# Mutating a minibinder against holo-[acyl-carrier-protein] synthase

The target is holo-[acyl-carrier-protein] synthase: MIVGIGIDLAEVERYRFDDAARARFARKVYTEEEMAYAMRKRLWPERLAGFFAAKEAARKAFGHAIPWNAVGVSHERSGKPILRFYRDYERLLVERGVRTVHLTITHTATTAAAIVILEG

The starting binder is: NKEKIKKKAKEAKKLVNKVLSKLPKEAKKQAKKLYKVQKKVENGELYKAEEVGHRFLLIMFLISYQSKGVSKKVKKIIDRIFDLNFEIVDLLEQ

Predicted complex (target, then binder):
Amino acid sequence: MIVGIGIDLAEVERYRFDDAARARFARKVYTEEEMAYAMRKRLWPERLAGFFAAKEAARKAFGHAIPWNAVGVSHERSGKPILRFYRDYERLLVERGVRTVHLTITHTATTAAAIVILEG
Amino acid sequence: NKEKIKKKAKEAKKLVNKVLSKLPKEAKKQAKKLYKVQKKVENGELYKAEEVGHRFLLIMFLISYQSKGVSKKVKKIIDRIFDLNFEIVDLLEQ
């Protein structure tokens, strides 16, 4: 049963930060794992845009404000993106009856998109 | 923390006014929106950390993008405004 669904789009150019801006926003928005992953990629702005879209999609699917760095993107060995929830927010998913969190992320040169489905 | 938040919001508003005329047109529009959010925070009208943080972050993303050509002096002021806004969110999270 679908407990929640969310989608978000992010304009890639807004994420082409200079070094100072990137460090400043990363402290509030991205997990250390997300930053480490993105900064290894030549297309890191696309990755940061995609991760932000994933966080926003998750917040929409959850229907409750979640700090951006309390939800983040990790990757399986296959490279498949997955969502992790941190602090008390993993417990809140269980309380809502969520058994599985589905995530997909894609991007063009200009737009990143993410869909999150919470399945109970 | 209410007194600290009020002081920081007041300082951030003052710095927005100081830099406003030196920003590109699009960044100026966003800085005016930022000022309004700072004013609501100063007055206690907006106090939930997640909501304040969300509004600040989205506007600051746009300002950062739209002010990439500004002088080093102007950028330093913008950076201080952003730091103050994040400090406000930190205080609200306590």

All structures here, and all verdicts on whether binding rises, falls or holds, are computed rather than measured.

## 1. L57V and L58K

Q: The starting binder cannot be placed reliably, so the contacts of its helix 3 residues Leu57 and Leu58 are unknown. Could you tell me whether L57V with L58K improves affinity?

A: Yes, predicted affinity improves greatly. Val57 rests against target Val29, Phe52 and Trp68, while Lys58 touches Trp68 and forms a salt bridge with Glu56. Nonpolar packing beside a charge pair probably anchors the helix. This variant becomes the parent, the best design so far, on which further mutations are made.

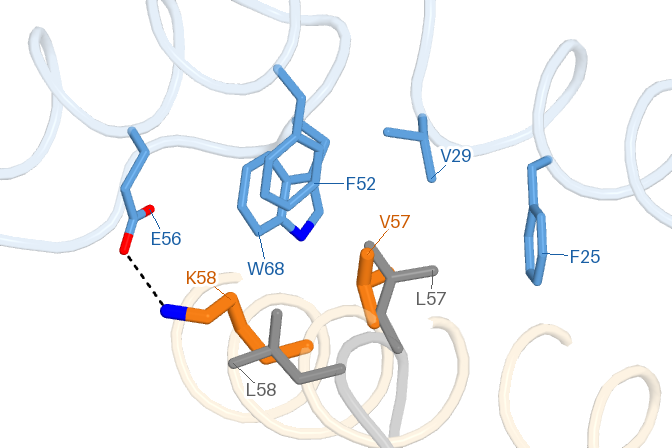
L57V and L58K (old side chains gray, new orange) with target Val29, Phe52, Glu56 and Trp68 (blue). Throughout, dashed lines are the polar contacts of just the one model drawn; only those that persist from model to model count as bonds in the text.

## 2. E50H and D79H

Q: Binder Glu50 (helix 3) touches target Ala65 and Pro67, and Asp79 (helix 4) pairs with target Arg24. Would E50H with D79H make the binder better?

A: Probably not; predicted binding is far worse, with no dependable placement. Losing the charge pair may contribute, but neither mutation is tested alone.

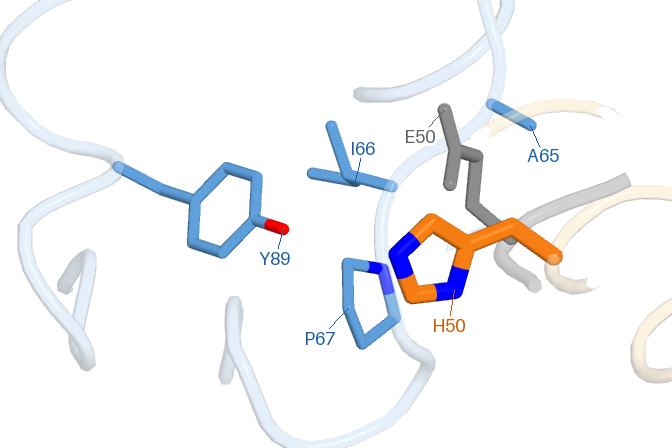
E50H beside target Ala65, Ile66 and Pro67.

## 3. E51D and D90E

Q: Binder Glu51 (helix 3) grazes target Ala65, and Asp90 (helix 4) salt-bridges target Lys28. With E51D and D90E, would the binder hold on more firmly?

A: No, less firmly, according to the prediction. Both residues keep their charges and partners, so the contacts do not explain the drop.

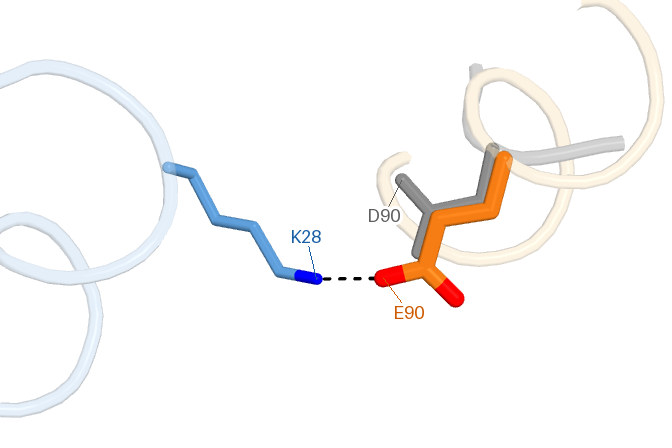
D90E beside target Lys28.

## 4. F86I and E93L

Q: On binder helix 4, Phe86 lies against target Arg24, Phe25 and Lys28, and Glu93 pairs with target Arg87. Do F86I and E93L leave binding better or worse than the parent's?

A: Much worse, as modelled. Ile86 keeps only Lys28, and Leu93 trades the salt bridge for target Pro67. Helix 3 gains some contacts but loses hydrogen bonds to target Trp68 and Arg59. Isoleucine may be unable to cover the ring's footprint.

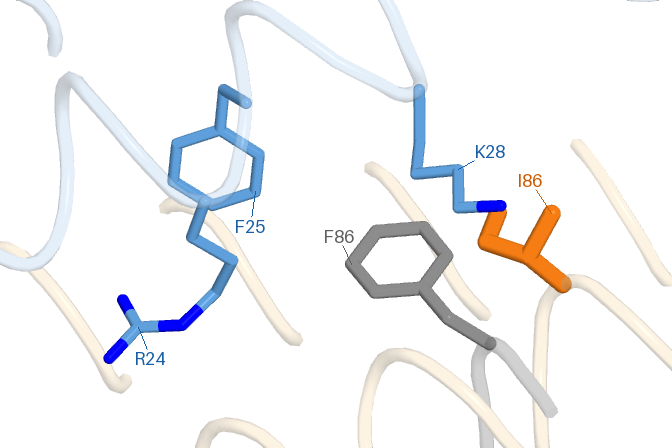
F86I with target Arg24, Phe25 and Lys28.

## 5. F61I

Q: Binder Phe61 (helix 3) sits among target Tyr15, Phe17, Phe25, Val29 and Phe52. How is binding affected by F61I?

A: Positively, in the prediction, and the mutation is kept. Ile61 retains the aromatic neighbours and exchanges Val29 for target Arg14, while binder Met60 replaces Ser64 against Phe25. A smaller, branched side chain seems to fit this aromatic pocket better.

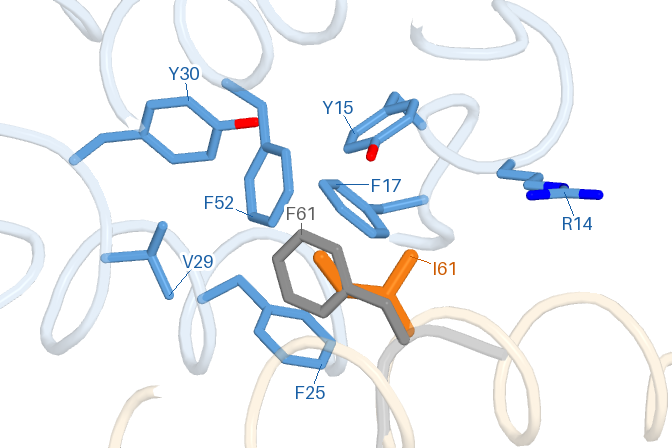
F61I among target Arg14, Tyr15, Phe17, Phe25 and Phe52.

## 6. G53L and D79Y

Q: Binder Gly53 (helix 3) makes a backbone hydrogen bond to target Trp68, and Asp79 salt-bridges target Arg24. Is it true that G53L with D79Y leaves binding unaffected?

A: No, binding is predicted to rise, and both mutations join the parent. Leu53 leans on Trp68, while Tyr79 hydrogen-bonds to target Asp18 and covers Ala20, Ala21 and Arg24. The added packing plausibly outweighs the lost salt bridge, though each mutation's share is unknown.

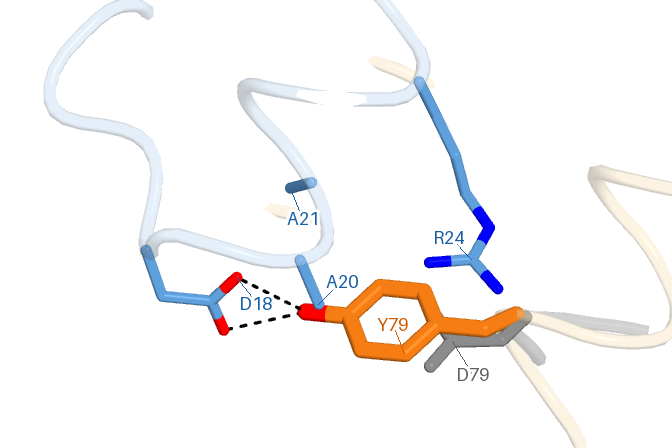
D79Y with target Asp18, Ala20, Ala21 and Arg24.

## 7. E50Y and Y79F

Q: Binder Glu50 touches target Ala65 and Pro67; Tyr79 meets target Asp18, Ala20, Ala21 and Arg24. May I ask whether E50Y with Y79F improves affinity?

A: No, computed affinity drops sharply. The binder shifts, with Tyr50 on target Ala65 and Ile66 and Phe79 on Arg24 alone. Removing the hydroxyl that bonds to Asp18, adding bulk at position 50, or both could be responsible.

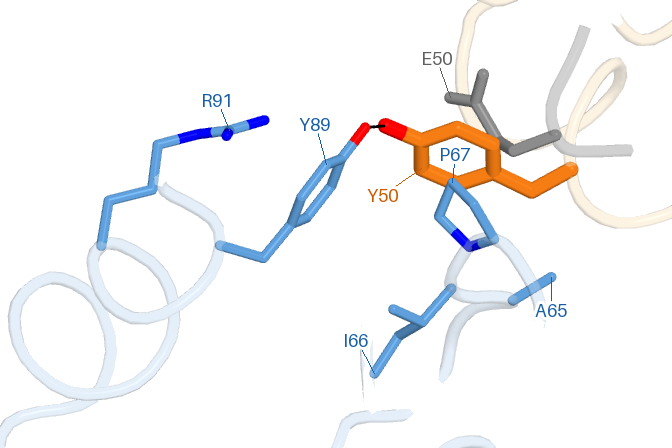
E50Y near target Ala65, Ile66 and Pro67.

## 8. F86N

Q: Binder Phe86 rests on target Arg24, Phe25 and Lys28. Would F86N make the binder better?

A: Probably not; it looks far worse in the model. The binder sits differently, with Asn86 just brushing target Pro67. This lone mutation suggests that the large nonpolar ring holds helix 4 in place.

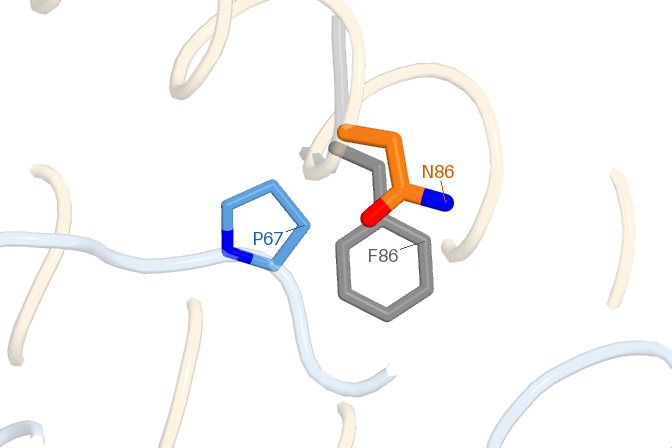
F86N near target Pro67, with the parent overlaid on the new pose.

## 9. S64W

Q: Binder Ser64 (helix 3) only skims target Phe17, Ala21 and Phe25. Would S64W give a firmer hold?

A: No, the predicted hold is about as firm as before. Trp64 reaches target Arg16, Phe17 and Ala21, but binder Lys75 loses its salt bridge to target Asp18. Gains and losses may cancel, and the parent keeps serine.

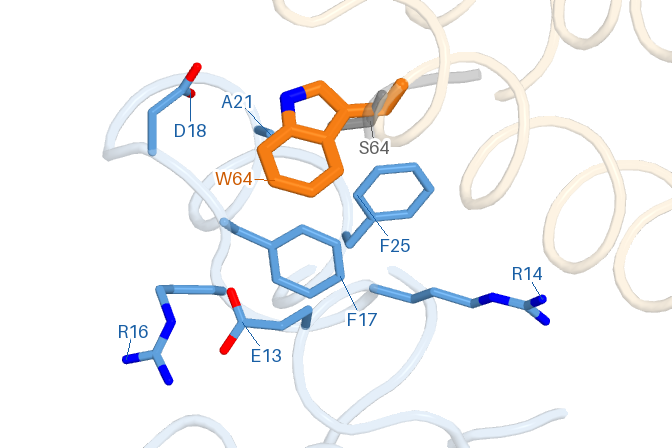
S64W with target Arg16, Phe17, Ala21 and Phe25.

## 10. L53P and F86H

Q: Binder Leu53 touches target Trp68, and Phe86 meets target Arg24, Phe25 and Lys28. Is binding better or worse with L53P and F86H?

A: Worse, by prediction. Pro53 makes a backbone hydrogen bond to Trp68, and His86 retains only Lys28. Proline may strain the helix, and the smaller, more polar ring probably packs less well.

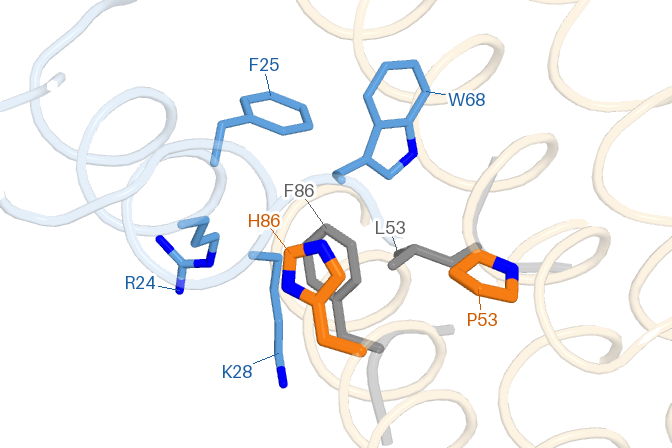
L53P and F86H with target Arg24, Phe25, Lys28 and Trp68.

## 11. I61F and L62E

Q: Binder Ile61 fills the target's aromatic pocket, and neighbouring Leu62 touches target Arg14. How do I61F and L62E affect binding?

A: Negatively, as computed. Glu62 gains a salt bridge to Arg14 and Phe61 regains target Val29, but binder His54 loses target Glu56. The result fits the preference for isoleucine over phenylalanine in variant 5.

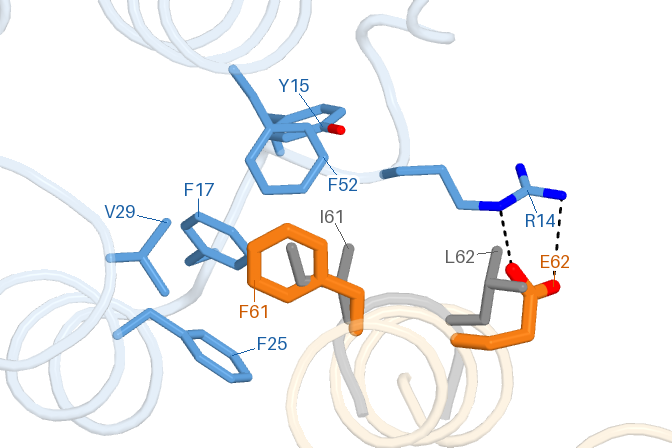
I61F and L62E with target Arg14, Tyr15, Phe25 and Val29.

## 12. Y65K and F86Y

Q: Binder Tyr65 (helix 3) lies on target Glu13 and Arg14, and Phe86 on target Arg24, Phe25 and Lys28. Would Y65K with F86Y leave binding unaffected?

A: No, predicted binding falls steeply, and no trustworthy pose emerges. Lysine might be repelled by Arg14, or the added hydroxyl might fit poorly at position 86.

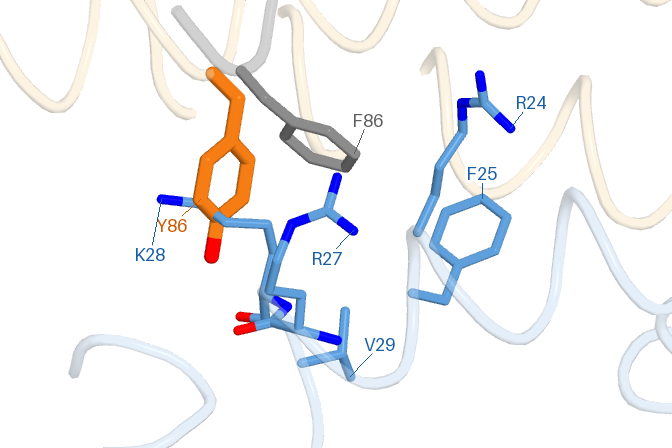
F86Y near target Arg24, Phe25 and Lys28, with the variant overlaid on the parent's pose.

## 13. D83K

Q: Binder Asp83 (helix 4) salt-bridges target Arg24. Could you say whether D83K improves affinity?

A: No, expected affinity drops greatly. Lys83 finds no lasting partner, and binder His54 loses its packing against target Glu56. Reversing the charge probably turns attraction to Arg24 into repulsion.

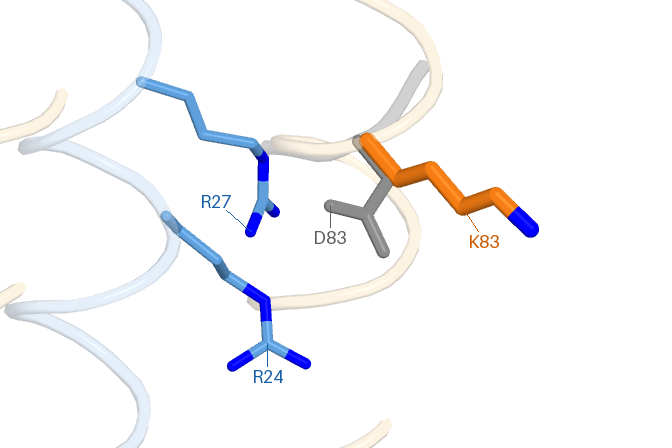
D83K near target Arg24 and Arg27.

## 14. I61V and L62Q

Q: Binder Ile61 contacts target Arg14, Tyr15, Phe17, Phe25 and Phe52, and Leu62 also touches Arg14. Would I61V with L62Q make the binder better?

A: Probably not; predicted binding looks unchanged, so the parent stays. Val61 loses Phe52, which binder Lys58 now touches, and Gln62 adds a hydrogen bond to Arg14. The pocket appears to tolerate valine, at least in this pairing.

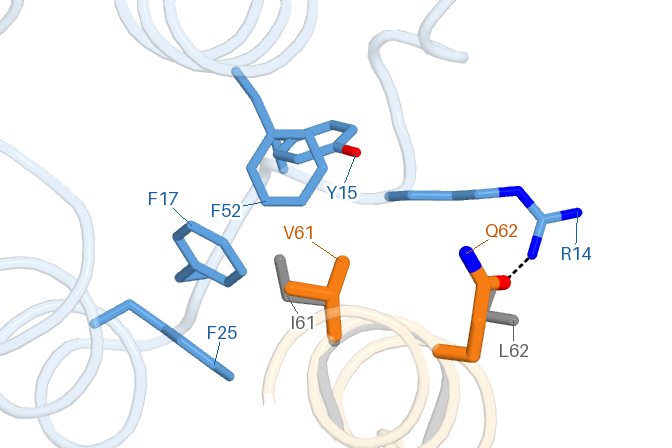
I61V and L62Q with target Arg14, Tyr15, Phe17, Phe25 and Phe52.

## 15. V57E and F82L

Q: Binder Val57 nestles against target Val29, Phe52 and Trp68, and Phe82 (helix 4) against target Phe25. Would V57E with F82L tighten the grip?

A: No, the modelled grip is far looser. Leu82 keeps Phe25, but Glu57 leaves Val29 and Phe52 and hydrogen-bonds to Trp68. The binder shifts, bringing its Arg55 near the like-charged target Arg59. A charge on this nonpolar patch is the likelier cause.

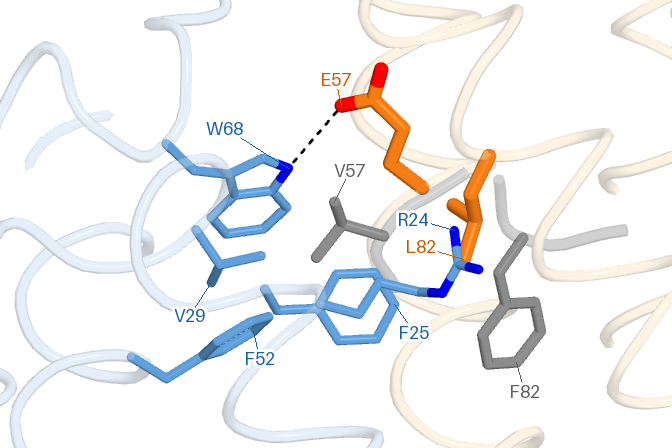
V57E and F82L with target Phe25, Val29, Phe52 and Trp68.

## 16. K58N and I61Y

Q: Binder Lys58 pairs with target Glu56 and touches Trp68, while Ile61 occupies the aromatic pocket. Tell me whether K58N with I61Y binds better or worse than the parent.

A: Far worse, the prediction says. Neither new residue keeps a stable contact, and binder His54 loses target Glu56. Asparagine cannot supply the salt bridge, and tyrosine is probably too bulky and polar for the pocket.

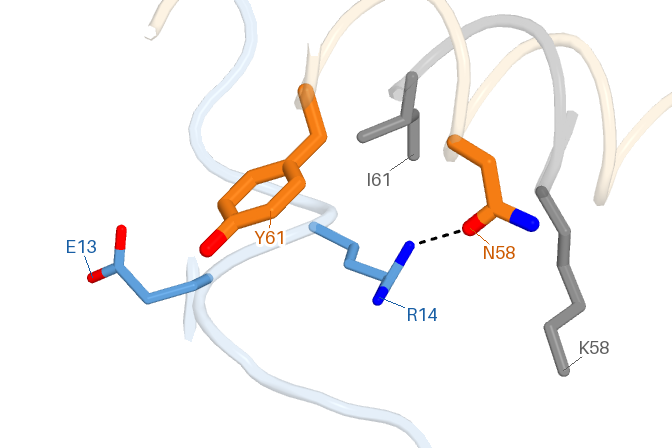
K58N and I61Y with target Glu13 and Arg14, the parent overlaid on the new pose.

## 17. K68E and Y79R

Q: Lys68, in a binder loop, hydrogen-bonds to the backbone of target Arg16; Tyr79 meets target Asp18, Ala20, Ala21 and Arg24. How is binding affected by K68E and Y79R?

A: Very negatively, as predicted, and the binder's placement becomes uncertain. Glutamate cannot donate a hydrogen bond as lysine does, and Arg79 may be repelled by Arg24.

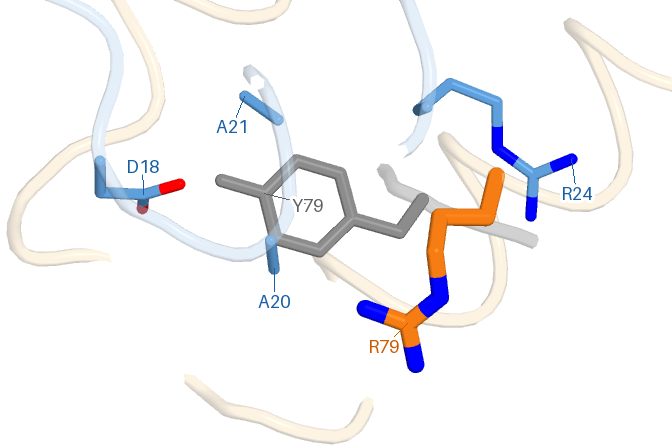
Y79R with target Asp18, Ala20, Ala21 and Arg24.

## 18. Y79I and D83N

Q: Binder Tyr79 bonds to target Asp18 and lies against Arg24, the salt-bridge partner of binder Asp83. Is it true that Y79I with D83N makes no difference?

A: No, computed binding drops heavily, leaving no reliable pose. Giving up both the hydroxyl and the negative charge probably loosens helix 4.

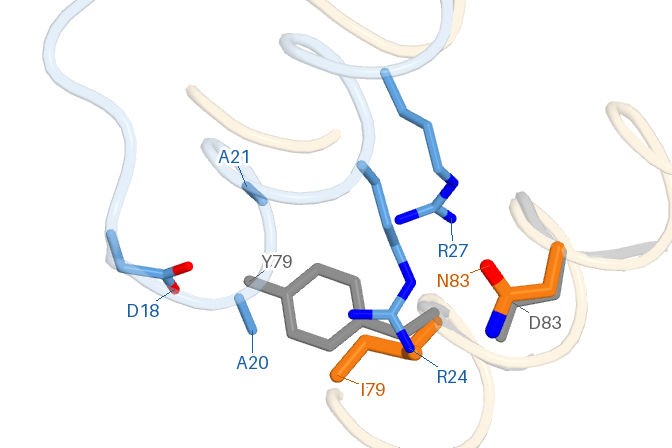
Y79I and D83N near target Asp18 and Arg24, with the variant overlaid on the parent's pose.

## 19. H54W and K58Y

Q: Binder His54 (helix 3) hydrogen-bonds to target Glu56 and Arg59, Lys58 pairs with Glu56, and both touch target Trp68. Would you tell me whether H54W with K58Y improves affinity?

A: No, predicted affinity is far lower. Trp54 lands on target Arg14, Tyr15 and Phe52, and Tyr58 scarcely reaches Arg14. The bulky rings seem to dismantle the polar network around Glu56.

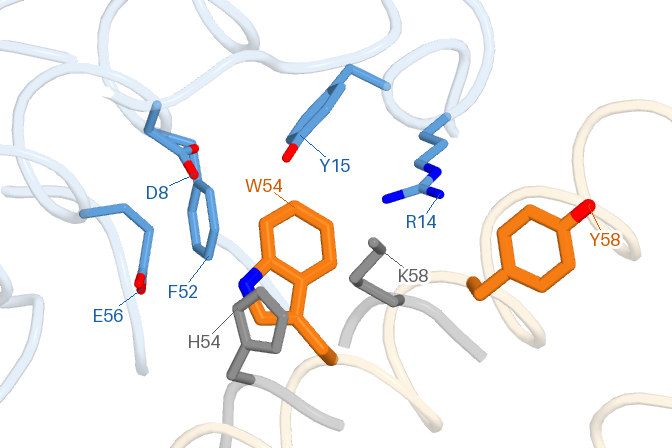
H54W and K58Y with target Arg14, Tyr15, Phe52 and Glu56, the parent overlaid on the new pose.

## What this target wants

The best design is variant 6, which carries G53L, L57V, L58K, F61I and D79Y and is predicted to bind far better than the start.

Its sequence is: NKEKIKKKAKEAKKLVNKVLSKLPKEAKKQAKKLYKVQKKVENGELYKAEEVLHRFVKIMILISYQSKGVSKKVKKIIYRIFDLNFEIVDLLEQ

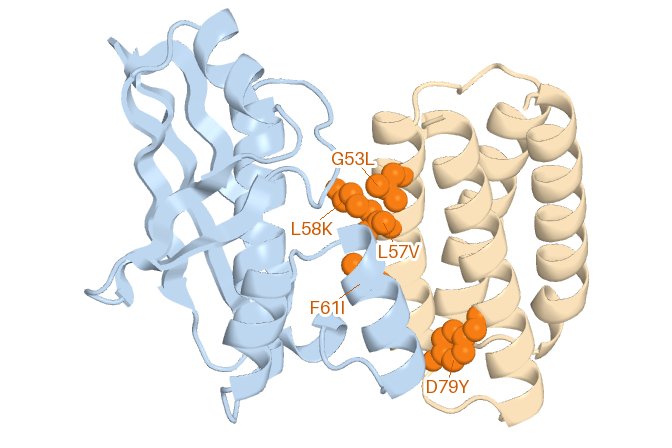
The final complex, with the target pale blue, the binder pale orange and side chains that differ from the start as orange spheres.

On binder helix 3, the predictions favor compact nonpolar side chains: valine at 57 against target Val29, Phe52 and Trp68, and isoleucine, or perhaps valine, at 61 in the aromatic pocket. Beside them, binder Leu53 covers Trp68, while His54 and Lys58 give target Glu56 polar partners.

On helix 4, they favor phenylalanine at 86 against target Phe25, aspartate at 83 facing target Arg24, and tyrosine at 79 reaching target Asp18. Single mutations support the choices at 61, 83 and 86; the others rest on paired changes.

The predictions argue against a charge at binder position 57, aromatic rings at 61, bulky rings at 54 and 58 together, smaller or more polar residues at 86, and positive charges near target Arg24. Extra contacts alone, as with tryptophan at 64, need not improve predicted binding.